# Pairing a minibinder with a strand of a CAP domain

How does a small protein recognise another protein's exposed strand? Backbone hydrogen bonds can align the two, but water competes for those same groups, so side chains must supply fit and selectivity. Here the target is a CAP domain-containing protein from Actinomycetes, possibly one domain of it. Its site mixes hydrophobic and charged residues across a strand and the neighbouring helices and loops.

Target sequence: MPKRAKPRSGRKRPPDRPSGPPTRRSLPTEEPDTWAPATVQVRIEKGSATGQARRRHLEDQVLRLVNAARQRAGSPPLKADERLRAAARQHSERMSDLQFFDHMDPDGSDPGQRMLAAGHPAPGAENIAAGQAAAEPVMQAWMNSPGHRVNILNPAFVSLGVGVDLRPGGPFWTQNFGY

Starting minibinder, 94 residues: MSFEELIRKLLYEALEEVIEEEESEDDDDDDGSSPGDYYRVVQIFRLRNGSIKTVIFTLQLEGKNEKILDILYKMVNLSMKRIPKEIIEEFEKQ

Predicted structure:
């Protein structure tokens, strides 16, 4: 999407009334019984223990592939860190829930803030990806990207958490690296 | 108390009330779920100041899927009616 930093020089004020009579067919109720932010979206989703086990299996596969690549490059292996996994899973879930793809969450948080909030004391870096359905394709995509590869091979990192969200509209993947 | 903590508290309280109402109904056909199944209730609030608050409430209920969904929508509706407008306005000032 193109970045739009400034609105055009437009009207200084809106039209003084809606253009239509009140009989428009899409008229929502004007007196909700609940408080009303501009929108409240509600989704209810069913999950399964089998789906959660598959999710974890894929996350663990990524860690193994990372450590294989690090071994070939001469970097020490990364240790799994459940705090980083929680932060990574949360970000992947947020990307799926809100349908965005960015290191910055719409709530304003960056990767380091999320890792700190999950209890990890020394946030390092983050890689993200979208669309791959298995560990090998996502790992290949990251390794073919110089910026992502630098994070994977960085010898200063000591820990990794991987989180994937497999729901339709994704999958979304997050790697969170820590010192 | 964060916005998310308030909403989860209201959801939990609403759930307890809805379940008490449903337990007074005869519900003997409950094997629609499998062990380890869960439901994830996601609410995305877009506040007037432009901020976005996402609340996720995850729970396990036994029963037919259709009955469970009915319970969960009742829970959400009841909890939303209980959010004080003054509290929302406070979060919109931040």
């Amino acid at each position: 999407m193109p970045k739009r930093a400034k609105p055009r020089s437009g009207r200084k004020r809106p039209p003084d009334r809606p253009s239509g009579p009140p009989t428009r067919r899409s008229l929502p109720t004007e007196e909700p019984d609940t408080w009303a932010p501009a929108t409240v979206q509600v989704r209810i989703e069913k999950g399964s223990a089998t789906g959660q086990a598959r999710r974890r299996h894929l996350e663990d596969q990524v860690l193994r592939l990372v450590n294989a690549a690090r071994q070939r490059a001469g970097s020490p292996p990364l240790k799994a860190d459940e705090r980083l996994r929680a932060a990574a899973r949360q970000h992947s879930e947020r990307m799926s829930d809100l349908q965005f793809f960015d290191h910055m969450d719409p709530d304003g948080s960056d990767p380091g803030q999320r890792m700190l909030a999950a209890g990890h004391p020394a946030p390092g870096a983050e890689n993200i990806a979208a669309g791959q359905a298995a560990a090998e394709p996502v790992m290949q995509a990251w390794m073919n990207s110089p910026g992502h590869r630098v994070n994977i091979l960085n010898p200063a990192f000591v820990s990794l958490g991987v989180g994937v969200d497999l729901r339709p509209g994704g999958p979304f993947w997050t790697q969170n690296f820590g010192y | 108390m964060s916005f998310e903590e308030l909403i989860r508290k209201l959801l939990y309280e609403a759930l307890e009330e809805v379940i008490e109402e449903e337990e007074s109904e005869d519900d003997d056909d409950d094997d629609g779920s499998s062990p380890g199944d869960y439901y994830r209730v996601v609410q995305i609030f877009r506040l007037r100041n432009g901020s976005i608050k996402t609340v996720i409430f995850t729970l396990q209920l036994e029963g037919k899927n259709e009955k469970i969904l009915d319970i969960l929508y009742k829970m959400v509706n009841l909890s939303m009616k209980r959010i004080p407008k003054e509290i929302i306005e406070e979060f919109e000032k931040q």

All structures and changes in binding described here come from computation, with none measured in a laboratory. Each mutant is made from the working design, the best so far, and compared with it.

## 1. T54P

In the computational model, does T54P tighten or loosen the complex with the target?

Result: Neither; modelled binding is about the same. Binder T54, in the second strand, hydrogen-bonds to target R94. Proline has no hydroxyl and only grazes that arginine, suggesting that the bond is dispensable in this setting. Threonine stays.

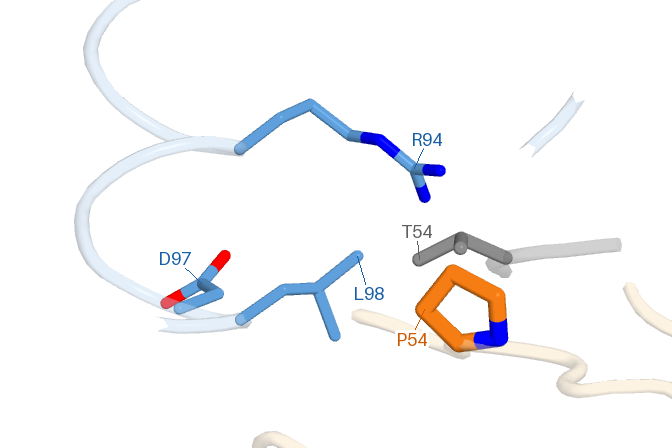
T54P beside target R94, D97 and L98, with the old side chain in gray, the new one in orange and target residues in blue. These views use one predicted model apiece and draw its polar contacts as dashes; the discussion ignores those that don't recur across predictions.

## 2. D37Q

Verdict on D37Q?

Result: Detrimental to predicted binding. Binder D37, in the loop before the first strand, lies against target K46 and forms a salt bridge with it. Glutamine is longer and uncharged, and either difference could matter, but the mutant cannot be placed reliably enough to tell. Aspartate stays.

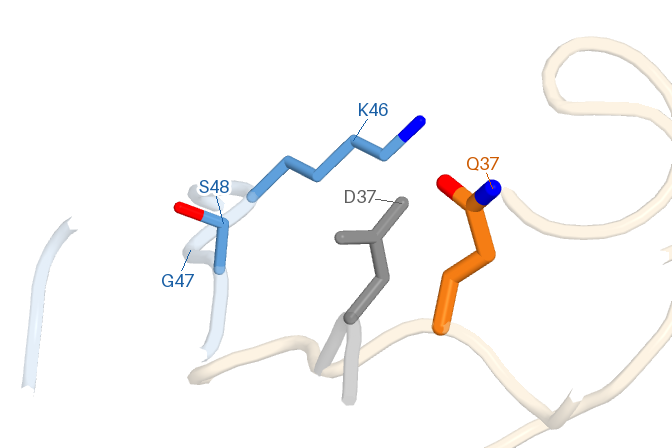
D37Q, overlaid on the earlier design's pose, near target K46, G47 and S48.

## 3. V42T

What's the verdict on V42T?

Result: Neutral. Predicted binding is essentially unchanged. Binder V42, in the first strand, pairs with the backbone of target R43 and rests against that residue. The more polar threonine keeps only the backbone bond.

The pose shifts: binder K85 and I88 leave target W35, binder R48 and I88 meet target P37, and binder Q60 reaches target R8. These exchanges may cancel out. The substitution is not kept.

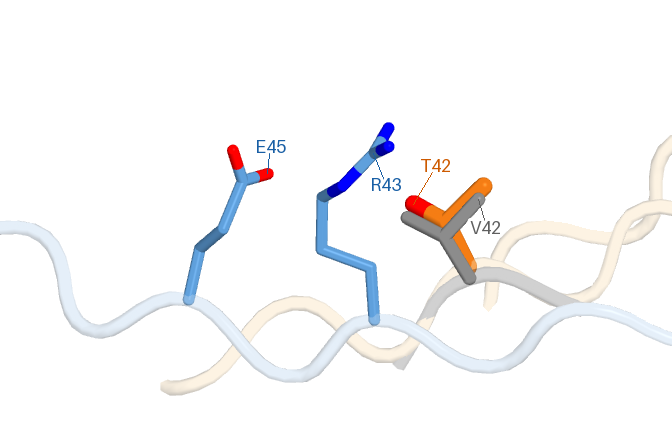
V42T near target R43 and E45, with the old binder overlaid on the new pose.

## 4. Q60P

Can you tell me whether Q60P improves or worsens binding to the target?

Result: It improves predicted binding. Neither glutamine nor proline at this second-strand position has a lasting contact with the target. Elsewhere, binder D37 gains a hydrogen bond to the backbone of target A49 and loses its salt bridge to target K46, while binder Y39 settles against target I44. Hydrogen bonds from binder G36 to target A49 and from binder R48 to target A36 disappear.

These trades do not clearly explain the gain, though proline may act by restricting the binder's backbone. Q60P joins the working design.

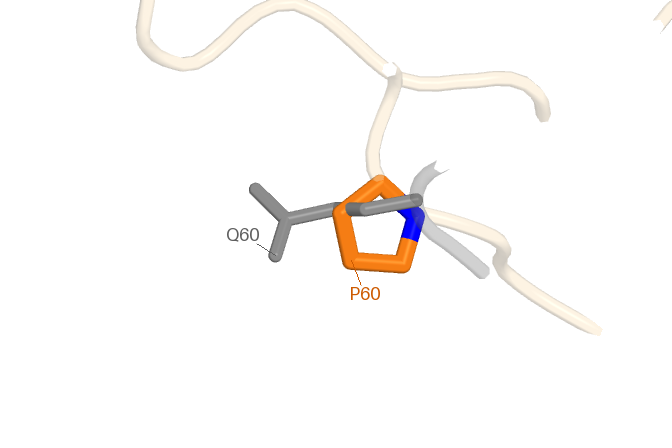
Q60P, with the old binder overlaid on the new pose and no target residue near enough to draw.

## 5. T54P

With P60 in place, does T54P tighten or loosen the modelled complex?

Result: It loosens the modelled complex. Proline rests against target R94 but cannot replace threonine's hydrogen bond. Binder G36 regains its backbone bond with target A49 as binder D37 loses its own bond there, and binder V42 gains contact with target R43.

The same substitution is neutral in the starting design, so its cost appears to depend on the surrounding sequence. T54 stays.

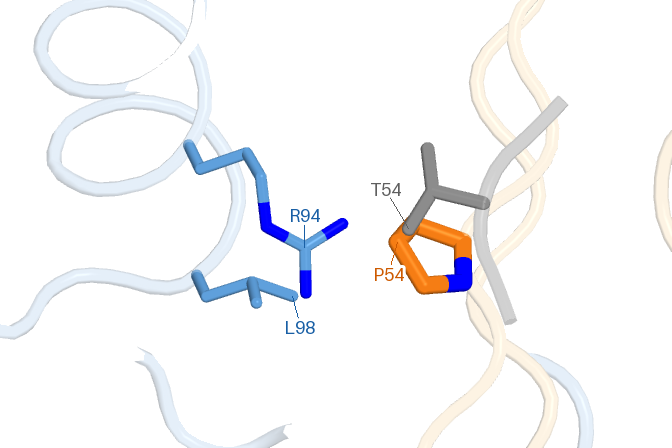
T54P beside target R94 and L98.

## 6. Y38L

Verdict on Y38L?

Result: Strongly detrimental, by prediction. Binder Y38, in the first strand, pairs with the backbone of target G47, lies against target G47 and Q52, and hydrogen-bonds to that glutamine. The leucine mutant has no trustworthy pose.

A flat ring can lie closely over glycine, which has no side chain in the way. Leucine offers neither ring nor hydroxyl, a plausible reason for so large a loss. Tyrosine stays.

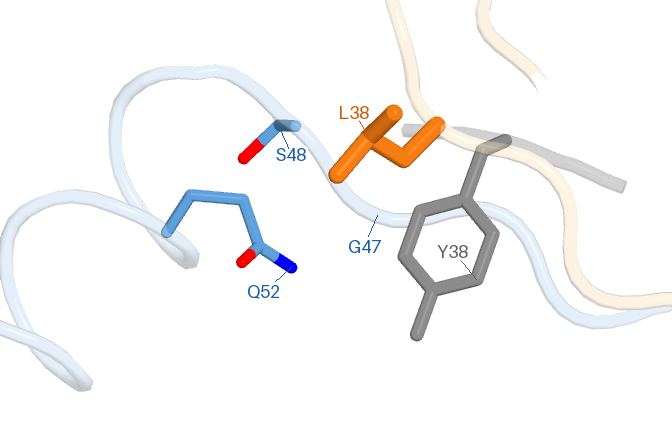
Y38L beside target G47, S48 and Q52.

## 7. V42L

What's the verdict on V42L?

Result: Favourable: predicted binding improves. In the working design, binder V42 holds only its backbone bond with target R43. Leucine preserves that bond and adds side-chain contact with target R43 and D97, while binder T54 gains contact with target L98.

One extra carbon probably provides the reach to span the target's strand and its neighbouring helix. Even charged residues have carbon stems that a hydrophobic side chain can cover. The working design becomes Q60P+V42L.

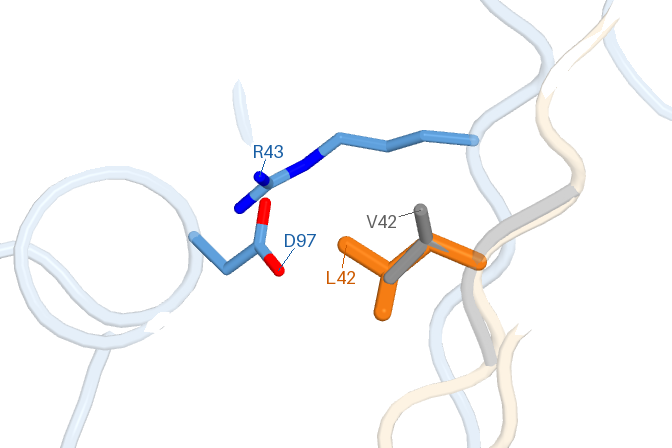
V42L beside target R43 and D97, with the old binder overlaid on the new pose.

## 8. Q43A

Can you tell me whether Q43A improves or worsens binding?

Result: It worsens computed binding. Binder Q43, in the first strand, only brushes target Q41 and V42, and alanine does likewise. Yet the pose moves, and binder D37 loses its hydrogen bond to the backbone of target A49.

The local contacts leave the loss unexplained; glutamine may help position the strand. Q43 stays.

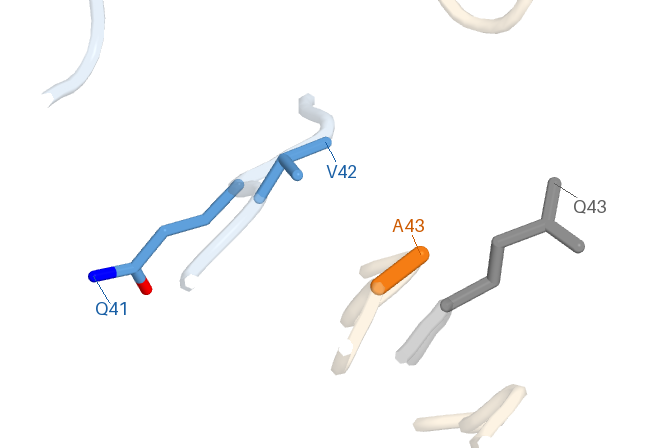
Q43A beside target Q41 and V42.

## 9. T54P

Added to Q60P+V42L, does T54P tighten or loosen the complex in the model?

Result: Neither; the modelled complex is about as tight as before. Binder T54 now both hydrogen-bonds to target R94 and touches target L98. Proline nestles against both without the hydrogen bond, and binder I52 loses contact with target L98.

Proline's packing may offset those losses here, but it brings no predicted advantage and is set aside.

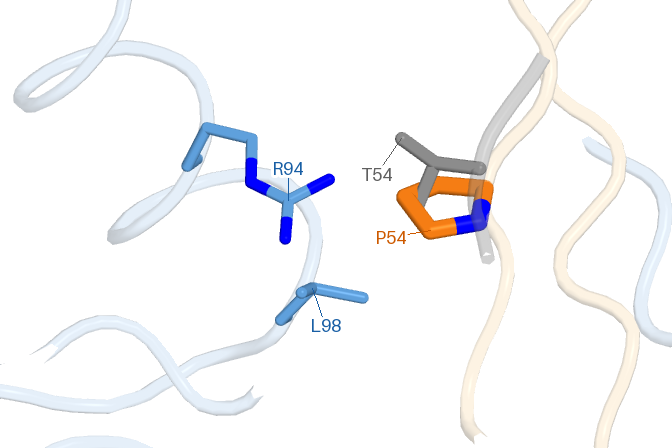
T54P with target R94 and L98.

## 10. I52L

Verdict on I52L?

Result: Neutral in the prediction. Binder I52, in the second strand, makes a hydrophobic contact with target L98, and leucine does the same. The two are isomers, so this contact seems indifferent to where the side chain branches. Isoleucine stays.

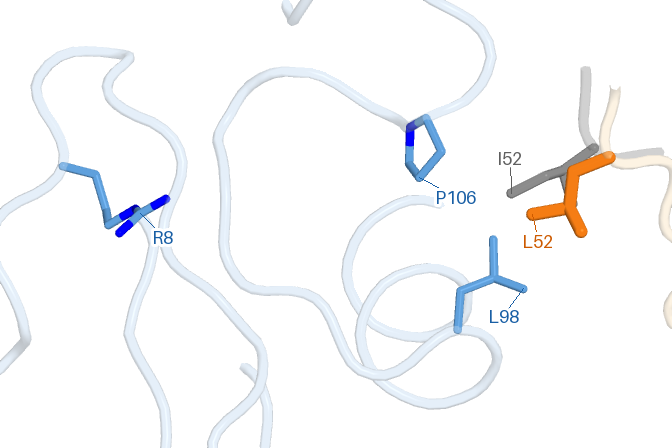
I52L with target R8, L98 and P106.

## 11. L69V

What's the verdict on L69V?

Result: Neutral. Computed binding hardly changes. Binder L69, in the second helix, leans on target I44, which the shorter valine scarcely reaches. Binder I52 also parts from target L98. Neither contact appears essential, and the working design is unchanged.

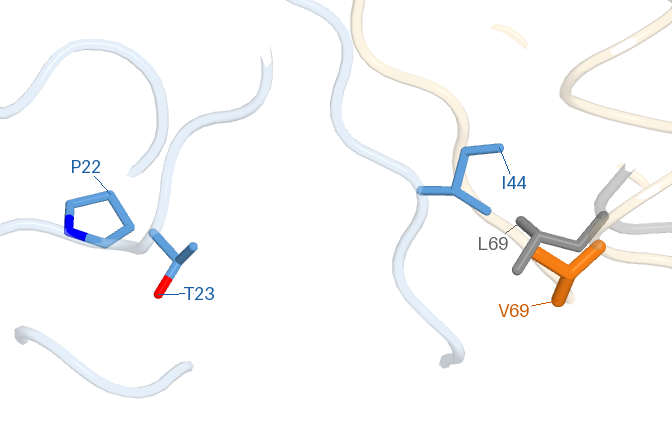
L69V with target P22, T23 and I44.

## 12. D37P

Can you tell me whether D37P improves or worsens binding to the target?

Result: Worsens it, according to the prediction. Binder D37 now sits against target S48 and hydrogen-bonds to the backbone of target A49. Proline makes only glancing contact with target G47 and S48.

With glutamine also unfavourable, this loop seems suited to aspartate's short, charged side chain. Proline may additionally constrain the loop's shape. D37 stays.

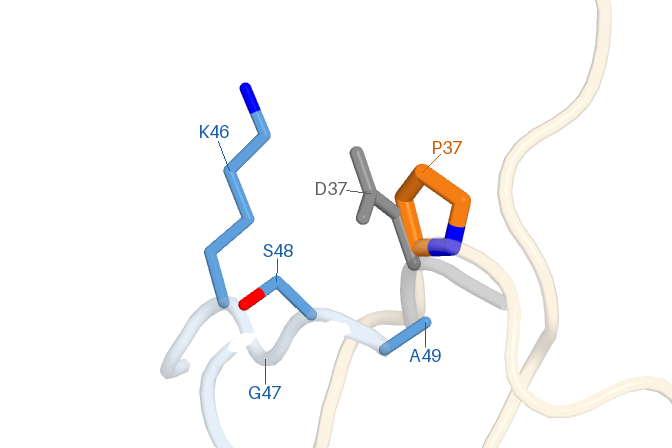
D37P beside target K46, G47, S48 and A49.

## 13. L42F

In the computational model, does L42F tighten or loosen the complex?

Result: It greatly loosens the modelled complex. Binder L42 fits against target R43 and D97 while maintaining the strand pairing. With phenylalanine, no dependable pose emerges.

Taken together, the variants suggest a space of limited size: valine and threonine fall short, leucine fits, and a rigid aromatic ring is probably too bulky. Leucine stays.

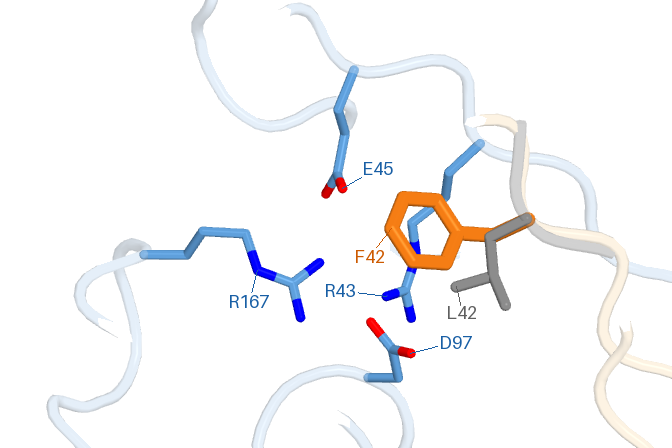
L42F, overlaid on the earlier design's pose, among target R43, E45, D97 and R167.

## 14. L69E

Verdict on L69E?

Result: Beneficial for predicted binding. Binder L69 touches target I44, whereas glutamate has no persistent target contact. The pose shifts, bringing the binder's first helix into new contacts: L6 with target V40, and L10 and L11 with target V42. In exchange, binder D37 loses its hydrogen bond to target A49, binder R40 its salt bridge to target E45, and binder I52 its contact with target L98.

Merely weakening the leucine contact with valine is neutral, so charge may be what matters. Glutamate is costly to bury and could favour an arrangement in which the first helix covers the target's hydrophobic residues. L69E joins the working design.

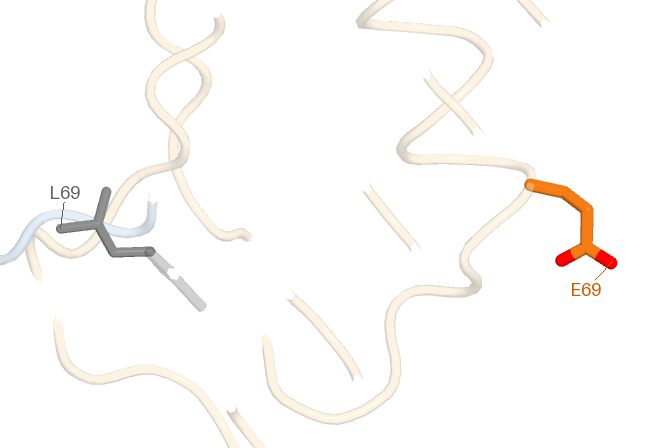
L69E, with the old binder overlaid on the new pose and no target residue close enough to show.

## 15. L15F

What's the verdict on L15F?

Result: Neutral, with similar predicted binding. Binder L15, in the first helix, lies against target I44, as does phenylalanine. Binder V18 loses contact with target E45, and binder L61 with target K46. The ring seems to be accommodated without net benefit, and leucine stays.

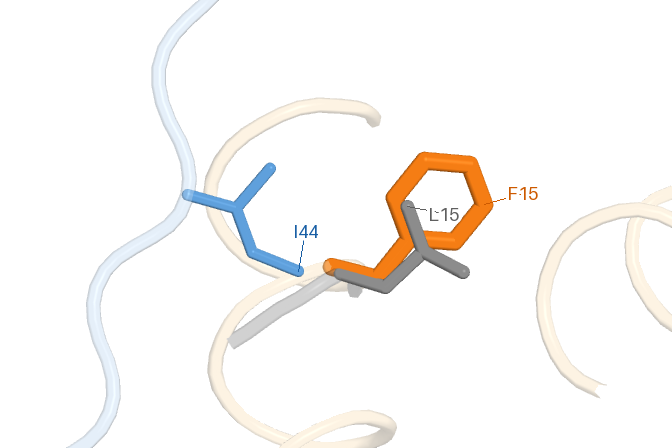
L15F beside target I44.

## 16. E22M

Can you tell me whether E22M improves or worsens binding?

Result: Neither; it looks neutral in the model. Binder E22, in the first helix, lies along target K46 and forms a salt bridge with it. Methionine keeps the packing without the charge, and binder Y38 loses its packing against target Q52. The salt bridge may add little, as is common when water competes for the charges. E22 stays.

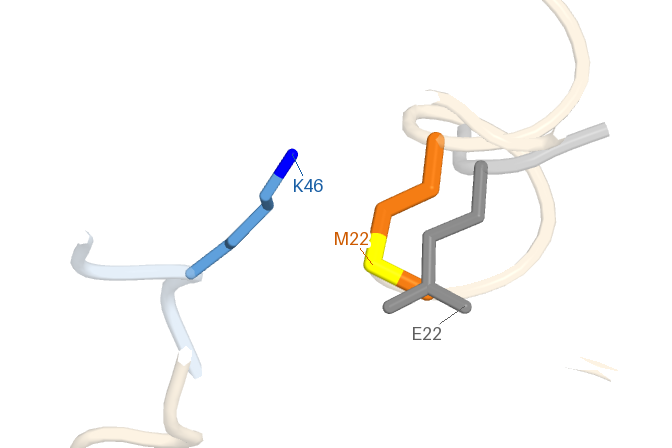
E22M beside target K46.

## What does this target want from a binder?

The best design overall carries Q60P+V42L+L69E. It is predicted to bind far better than the starting design, and its interface is modelled with confidence.

Final sequence: MSFEELIRKLLYEALEEVIEEEESEDDDDDDGSSPGDYYRVLQIFRLRNGSIKTVIFTLPLEGKNEKIEDILYKMVNLSMKRIPKEIIEEFEKQ

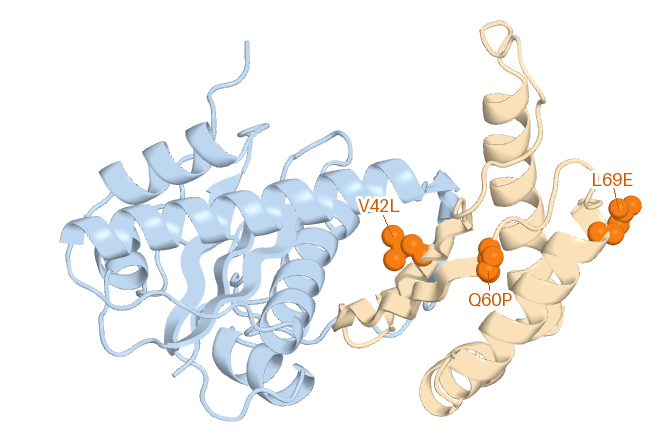
The whole final complex, with the target in pale blue, the binder in pale orange and the side chains changed by Q60P+V42L+L69E as orange spheres.

The predictions favour a paired strand, with binder Y38, R40, L42, I44 and R46 making backbone bonds to target G47, E45, R43, Q41 and T39, respectively. The clearest side-chain preferences in the binder are tyrosine at 38, against target G47 and Q52, and medium-sized, hydrophobic leucine at 42, against target R43 and D97. Binder R40 adds salt bridges to target E93 and D97, though no mutant tests it directly.

Hydrophobic residues of the binder's first helix, L6, L10, L11, A14, L15 and V18, cover target V40, V42 and I44. The predictions also favour binder P60 and E69, which presumably act indirectly, since neither holds a steady contact with the target. Binder positions 15, 22 and 52 tolerate the replacements tried.

The modelled losses argue most strongly against leucine at binder position 38 and phenylalanine at 42. They also argue against glutamine or proline at 37 and alanine at 43, while proline at 54 is at best neutral.